A glutamate on one helix of a bacterial ACT domain-containing protein is the landmark of this site. Around it, the target offers more helical surface, a short strand and flanking loops to the binder, a nanobody. All structures and binding outcomes here are computed, not measured.

Target sequence: MGGETDLSILLKTLKPILNDGIYSFHSVGSLNSIKVPLGEIEMFFREREAITLIVSQQTATKYNLSCENSFSWITLSVHSSLSAVGLTAAFSTALAKVNISCNVVSGYYHDHIFVVYSDTEGAMSELNRFNV

Starting nanobody: QVQLQESGGGLVQPGGSLRLSCAASGLISSLNVMSWYRQAPGKERELVATTYSTSPSTQYADSVKGRFTISRDNAKNTVSLQMNSLKPEDTAVYYCNLQEFGYGYTENYWGQGTQVTVSS

This is the structural model for those sequences.
Amino acid sequence: MGGETDLSILLKTLKPILNDGIYSFHSVGSLNSIKVPLGEIEMFFREREAITLIVSQQTATKYNLSCENSFSWITLSVHSSLSAVGLTAAFSTALAKVNISCNVVSGYYHDHIFVVYSDTEGAMSELNRFNV
Amino acid sequence: QVQLQESGGGLVQPGGSLRLSCAASGLISSLNVMSWYRQAPGKERELVATTYSTSPSTQYADSVKGRFTISRDNAKNTVSLQMNSLKPEDTAVYYCNLQEFGYGYTENYWGQGTQVTVSS
């Protein structure tokens, strides 16, 4: 019952919102060993190899996580259903055409995209073209 | 509060050249993207060229690559489009677009357009 499923509506109402800050991806063995408070973790996901972690670079520095990458966090403000079809394909294809890597995190309410920091302007520009 | 003013349109013969200019006035964020779009009668508006405030990168529509050059003067917030080897299919109203970004903030601004006509 939650979220929009109509692709035409999703694309016309897709509004990219640039979040403040610079973010980085990390691989850690356990959340307890790194002592980062849960409230400062934007995302974690348990993989077979380790836990993938996304935090701001300020948090990474504070808790001594090495920062080998820099990303911008973009939220797609439309409330998309987890059952929606075609939305991810549409925006990731648009970014691919301008050689921007699209790192998607699917939230309950919104899709979120992490792009290399130097690609921020290009990504925002391409994502904004959907609702023009 | 941002205002865009295009200039430089006109009538030109096939193979000719025109230079379009767009001046942006008002307070503009440091993260912004300026583009040229065009719209021919009965057709959808299409992207022509894009330039970025913090990157030297440029993007072009396939139909204009090698013929058009976009350039930007950040000090004056002015973007130009040098159009060479013009063809009748380049006939359109050309619009300047500025997108600016900040935390939780995205704005689009459009100029009024300038007519380019390529005809014998």
């Amino acid at each position: 019952m939650g979220g929009e499923t109509d692709l035409s509506i999703l694309l016309k109402t897709l509004k990219p919102i640039l979040n403040d800050g610079i973010y980085s991806f990390h691989s850690v063995g356990s959340l307890n060993s790194i002592k980062v408070p849960l409230g400062e973790i934007e995302m974690f996901f348990r993989e077979r190899e380790a836990i993938t972690l996304i935090v701001s670079q300020q948090t990474a520095t504070k808790y001594n996580l090495s920062c080998e990458n820099s990303f911008s966090w973009i939220t797609l403000s439309v409330h998309s259903s987890l059952s929606a079809v075609g939305l991810t394909a549409a925006f990731s294809t648009a970014l691919a055409k301008v050689n921007i890597s699209c790192n998607v995190v699917s939230g309950y309410y919104h899709d979120h995209i992490f792009v290399v920091y130097s690609d921020t302007e290009g990504a925002m520009s391409e994502l904004n073209r959907f609702n023009v | 509060q941002v205002q865009l003013q295009e200039s430089g349109g006109g009538l030109v013969q096939p193979g000719g050249s025109l230079r379009l200019s767009c001046a942006a006035s008002g307070l503009i964020s440091s993260l912004n993207v300026m583009s040229w779009y065009r719209q021919a009668p009965g057709k959808e508006r299409e992207l022509v060229a894009t330039t970025y405030s913090t990157s030297p990168s440029t993007q072009y529509a396939d139909s204009v690559k090698g013929r058009f050059t976009i350039s930007r003067d950040n000090a004056k917030n002015t973007v130009s489009l040098q159009m060479n080897s013009l063809k009748p299919e380049d006939t359109a109203v050309y619009y300047c677009n500025l997108q600016e970004f900040g935390y939780g903030y995205t704005e689009n601004y459009w100029g009024q357009g300038t007519q380019v006509t390529v005809s014998s």

Numbering runs sequentially along each chain, not by an antibody scheme. The glutamate is target Glu121, initially contacted by the binder's CDR1 and CDR2 loops. CDR3 reaches target Leu18 to Asp20, Met124 and Ser125, while the framework meets target Arg129 and Val132. Every mutation is in the binder, and each mutant is built on and compared with the template, the best design so far.

## Mutant 1

How does F101Y+G104M compare with the template?

Prediction: It probably underperforms. In CDR3, Phe101 rests against target Met124, and Gly104 forms a backbone-to-backbone hydrogen bond with target Leu18. The mutant cannot be placed reliably, so its contacts are unknown. Either the added hydroxyl or the bulk replacing glycine could be responsible.

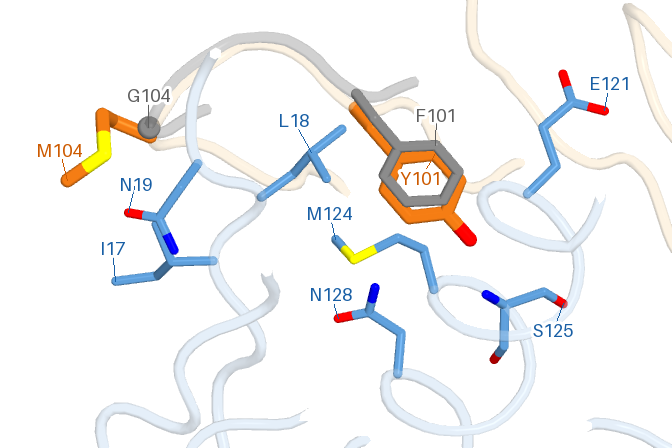
F101Y+G104M near target Leu18, Glu121 and Met124, with old side chains gray, new ones orange and target residues blue. These views use one predicted model apiece and draw its polar contacts as dashes; the discussion ignores those that don't recur across predictions.

## Mutant 2

Is S53D+T106S a stronger or weaker binder than the template?

Prediction: Far weaker, with no dependable pose. Ser53 in CDR2 hydrogen-bonds to target Glu121 through backbone and side chain, whereas Thr106 in CDR3 only grazes the target. Aspartate could repel the glutamate, though the two mutations are not tested separately.

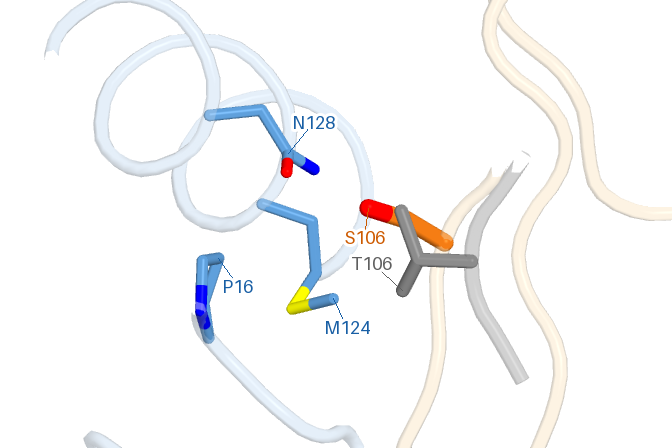
T106S laid onto the template's pose, near target Pro16, Met124 and Asn128.

## Mutant 3

Would T106N count as affinity maturation?

Prediction: Yes, affinity improves. Thr106 only brushes target Pro16, Met124 and Asn128. Asn106 lies against target Lys15, bonds to it through its own backbone, and hydrogen-bonds to Asn128 and the Pro16 backbone. An amide, which both donates and accepts hydrogen bonds, seems to suit this polar spot. T106N joins the template.

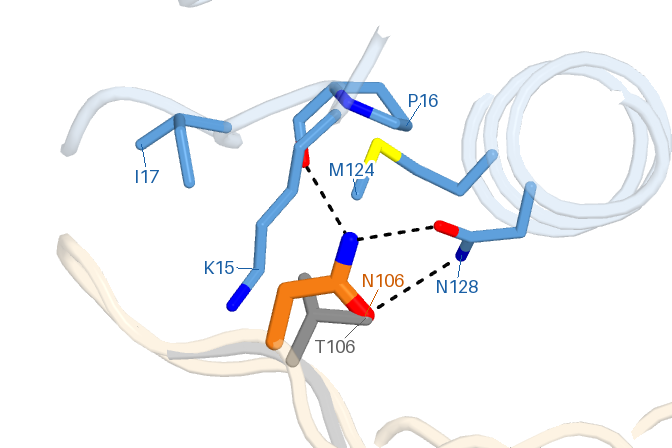
T106N with target Lys15, Pro16, Met124 and Asn128.

## Mutant 4

True or false: T54K+E100A changes binding very little.

Prediction: False; binding improves. Lys54 in CDR2 loses threonine's side-chain hydrogen bond to target Glu121 but keeps the backbone bond and packing, and binder Ser55 adds another backbone bond to that glutamate. Position 100 in CDR3 has no lasting contact before or after. Both mutations make the binder more positive, which may help near Glu121, and both are kept.

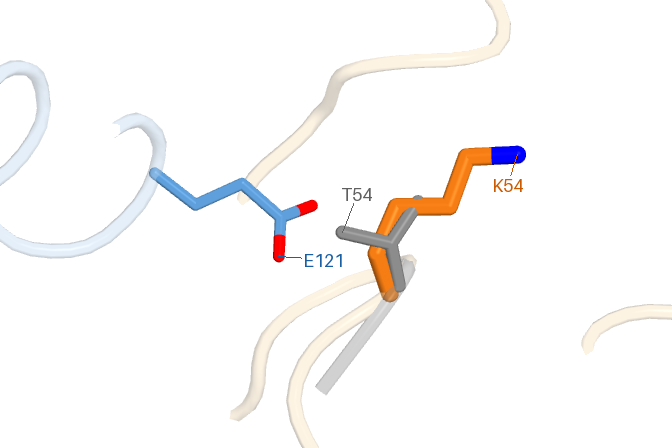
T54K beside target Glu121.

## Mutant 5

Would G102K compromise the binder's hold?

Prediction: Yes, probably. Gly102 skims target Leu18, while lysine finds no consistent partner. Binder Gln99 gains a hydrogen bond to target Ser125, but Phe101 leaves target Glu121 and Asn106 leaves target Lys15. Glycine may permit a CDR3 shape that lysine disturbs.

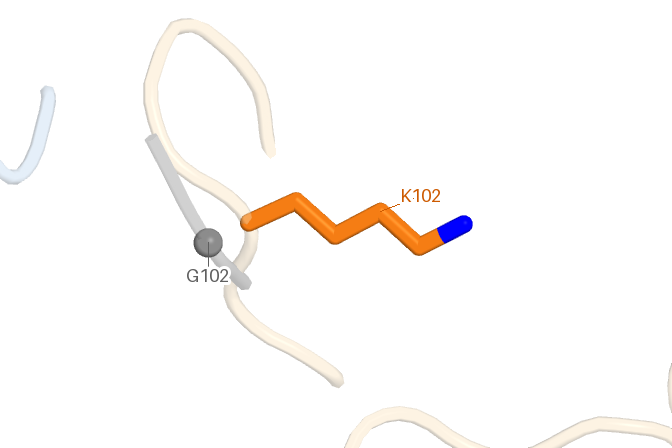
G102K, with no target residue close enough to draw.

## Mutant 6

Is G104I positive, negative or null for affinity?

Prediction: Negative, most likely. The backbone bond to target Leu18 disappears, and isoleucine makes only glancing contact with target Ile17. Again Gln99 engages target Ser125 while Phe101 and Asn106 lose Glu121 and Lys15. A branched side chain seems to shift the loop.

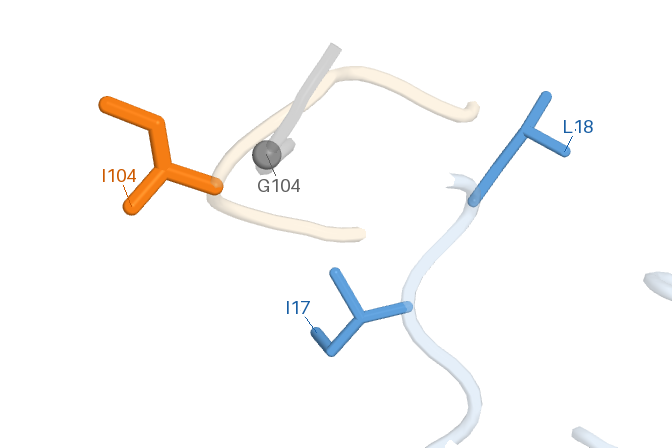
G104I near target Ile17 and Leu18.

## Mutant 7

How does V33L+N108D fare against the template?

Prediction: It probably underperforms by a wide margin, and no reliable pose emerges. Val33 in CDR1 sits against target Ser125, and Asn108 in CDR3 lightly touches target Val132. Leucine might crowd the helix, or the new negative charge might be unwelcome.

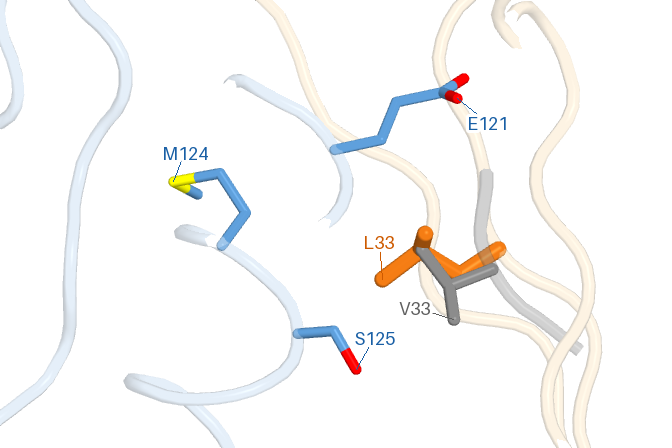
V33L near target Glu121, Met124 and Ser125.

## Mutant 8

Does S53T+Q99E bind more strongly or more weakly?

Prediction: More weakly. Thr53 preserves serine's bonds to target Glu121. In CDR3, position 99 trades packing on target Asn128 for packing and a hydrogen bond at Ser125. Meanwhile binder Leu31 loses target Glu121 and Asn106 loses target Lys15. The rearrangement may cost more than the new bond supplies.

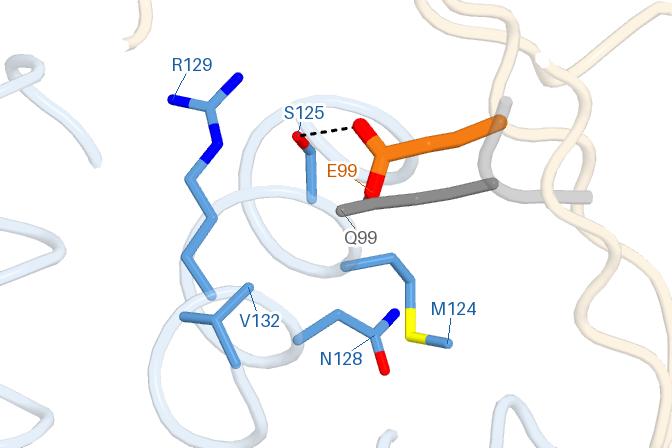
Q99E among target Met124, Ser125, Asn128 and Arg129.

## Mutant 9

Would L31F+V33A mature affinity?

Prediction: No, it erodes affinity. In CDR1, Phe31 fails to keep leucine's contact with target Glu121, and Ala33 hardly reaches target Ser125. Binder Asn32 and Gln99 gain bonds to the helix backbone, but Ser53 loses its side-chain bond to Glu121, and Phe101 comes away from both Glu121 and Met124. The original pair apparently fits the helix better.

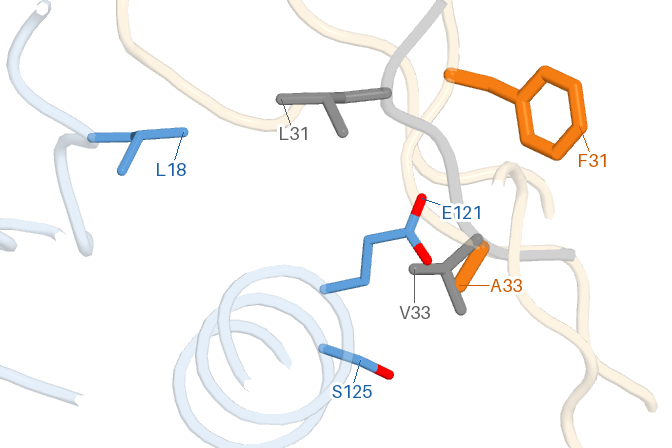
L31F+V33A near target Leu18, Glu121 and Ser125.

## Mutant 10

True or false: N106D leaves binding much the same.

Prediction: False; binding deteriorates sharply, with no trustworthy pose. Asn106 bonds to target Lys15, Asn128 and the Pro16 backbone. Aspartate is similar in shape but cannot donate a hydrogen bond to proline's carbonyl, a plausible reason it does poorly despite the nearby lysine.

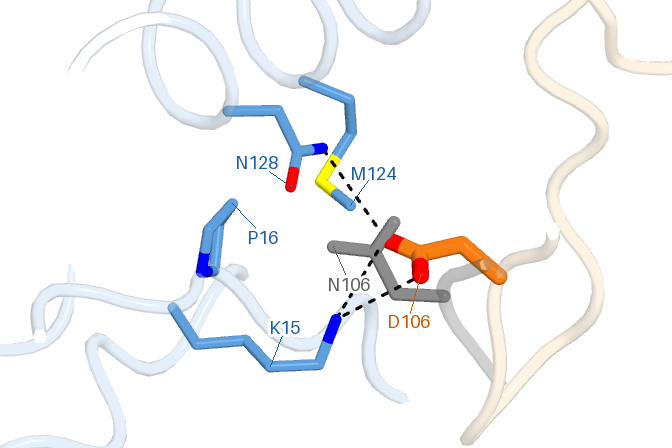
N106D near target Lys15, Pro16 and Asn128.

## Mutant 11

Would L31F+F101G loosen the binder's grip?

Prediction: Yes, probably severely, and the mutant has no convincing placement. In the template, Leu31 contacts target Glu121, and Phe101 covers target Glu121 and Met124. Removing that ring is a likely cause, but L31F may contribute.

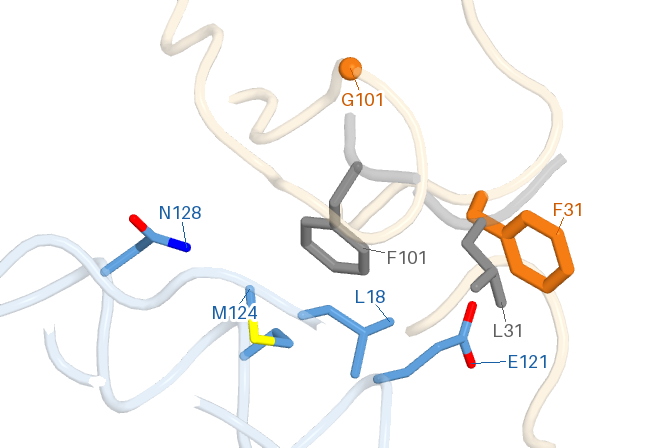
L31F+F101G near target Leu18, Glu121 and Met124.

## Mutant 12

Would you rate Q99L positive, negative or null?

Prediction: Positive, most likely. Leucine lies against target Asn128 as glutamine does. Binder Phe101 now also reaches target Leu18, and Asn108 takes over from Asn106 in hydrogen-bonding to Asn128. A nonpolar side chain may settle against the helix without the cost of burying an amide. Q99L enters the template.

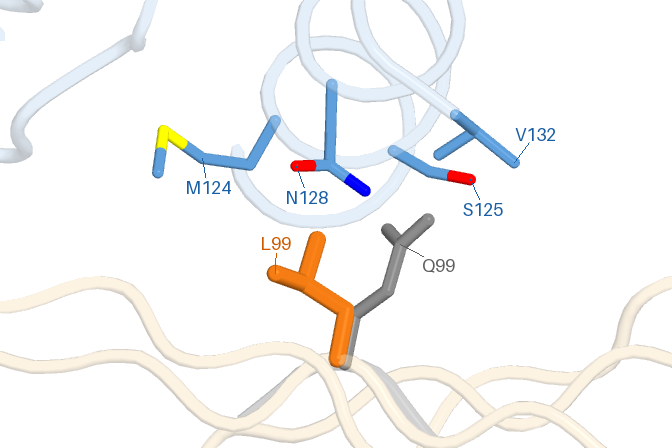
Q99L among target Met124, Ser125, Asn128 and Val132.

## Mutant 13

How does S53K+Y103N measure up to the template?

Prediction: It probably outperforms it. Lys53 retains only the backbone bond to target Glu121, and Asn103 gives up tyrosine's packing on target Asn19 and Asp20. Binder Val33 gains contact with target Glu121 and Leu99 with Met124, while Tyr37 loses its bond to target Arg129. Positive charge near Glu121 may help, although no salt bridge appears and neither mutation is isolated. Both carry forward.

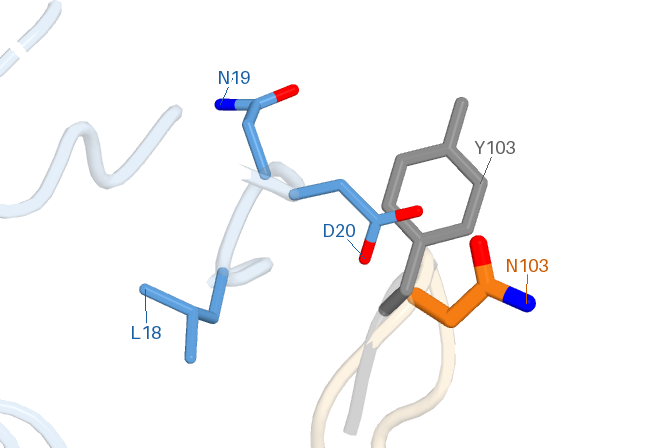
Y103N near target Leu18, Asn19 and Asp20.

## Mutant 14

Is S55P+N108Q stronger or weaker than the template?

Prediction: Weaker. Proline has no backbone NH, so position 55 loses its bond to target Glu121 and rests on target Ser118 instead. Gln108 bonds to the backbone of target Asn128 instead of its side chain. Binder Lys54 also stops packing on Glu121, and Leu99 slips from target Met124 to Ser125. The disturbed CDR2 is a plausible culprit.

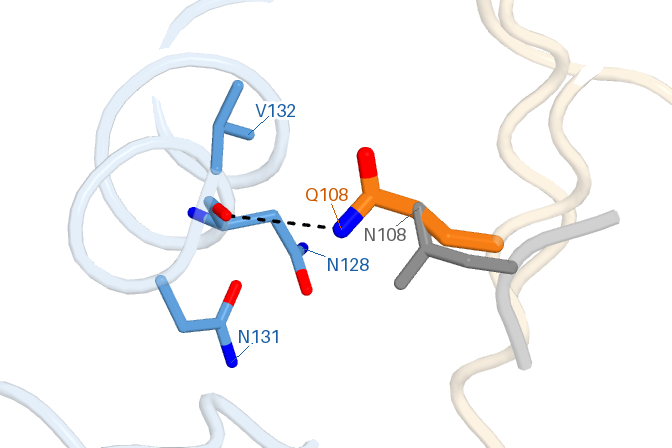
N108Q near target Asn128, Asn131 and Val132.

## Mutant 15

Is N103G an affinity-maturing change?

Prediction: No, affinity stays about flat. Both residues merely graze target Leu18 and Asp20. Binder Tyr37 and Asn106 regain bonds to target Arg129 and Asn128, while Leu99 loses target Met124 and Gly104 its bond to Leu18. These shifts may cancel, and the template keeps Asn103.

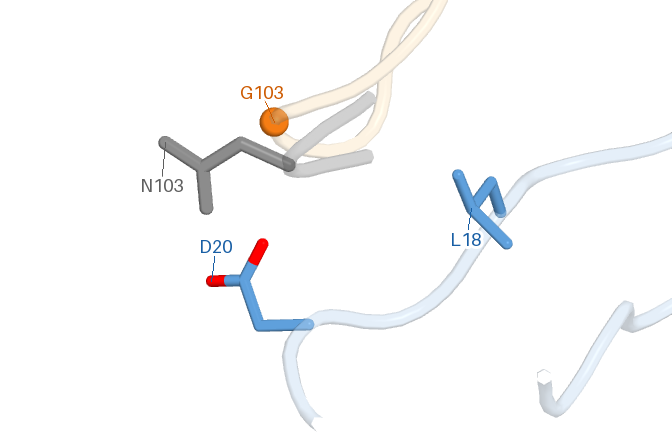
N103G near target Leu18 and Asp20.

## Mutant 16

True or false: S55N+L99N hardly affects binding.

Prediction: False; binding deteriorates greatly. Asn55 keeps the backbone bond to target Glu121. Asn99 exchanges leucine's packing on target Met124 and Asn128 for a hydrogen bond to Asn128. Lost nonpolar contact is the likelier explanation, though S55N could share the blame.

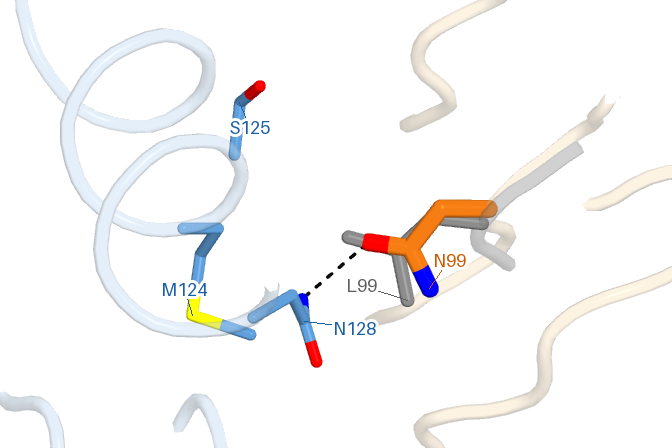
L99N near target Met124, Ser125 and Asn128.

## Mutant 17

Would S55G weaken the hold on the target?

Prediction: Yes, probably. Glycine preserves the backbone bond to target Glu121, while binder Leu99 loses target Met124 and Asn106 regains target Asn128. The contacts do not clearly explain the decline; a more flexible CDR2 is one possibility.

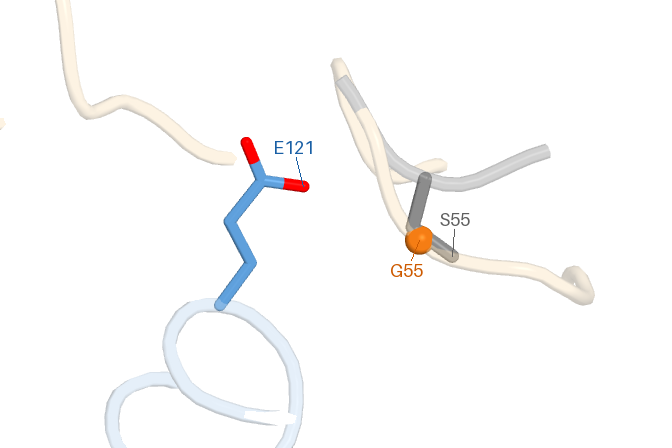
S55G beside target Glu121.

## What the target favors

The best design is mutant 13, carrying S53K+T54K+Q99L+E100A+Y103N+T106N. It is predicted to bind far better than the starting nanobody, with a confidently modelled interface.

Final nanobody: QVQLQESGGGLVQPGGSLRLSCAASGLISSLNVMSWYRQAPGKERELVATTYKKSPSTQYADSVKGRFTISRDNAKNTVSLQMNSLKPEDTAVYYCNLLAFGNGYNENYWGQGTQVTVSS

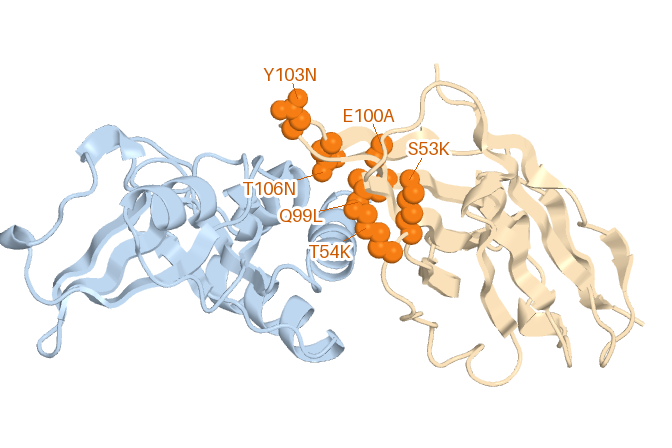
The final complex, with the target pale blue, the binder pale orange and side chains that differ from the start as orange spheres.

The predictions favor surrounding target Glu121 with backbone hydrogen bonds from binder positions 53 to 55, with lysines at 53 and 54 and serine at 55. Along the same helix they favor nonpolar packing: binder Val33 on target Glu121 and Ser125, Leu99 on Met124 and Asn128, and Phe101 on Leu18, Glu121 and Met124.

Neutral amides suit the polar patches, with binder Asn106 at target Lys15 and Pro16, and Asn108 at target Asn128. Glycine is preferred at 102 and 104, while 103 accepts either asparagine or glycine. The unmutated binder residues Tyr37, Leu47, Thr50, Tyr52 and Trp110 complete the interface.

The predictions argue against aspartate at 106, large side chains at 102 or 104, and glycine at 55. With less certainty, because these mutations come in pairs, they also disfavor acidic residues at 53, 99 or 108, asparagine at 99, proline at 55, resizing Leu31 or Val33, and removing the Phe101 ring.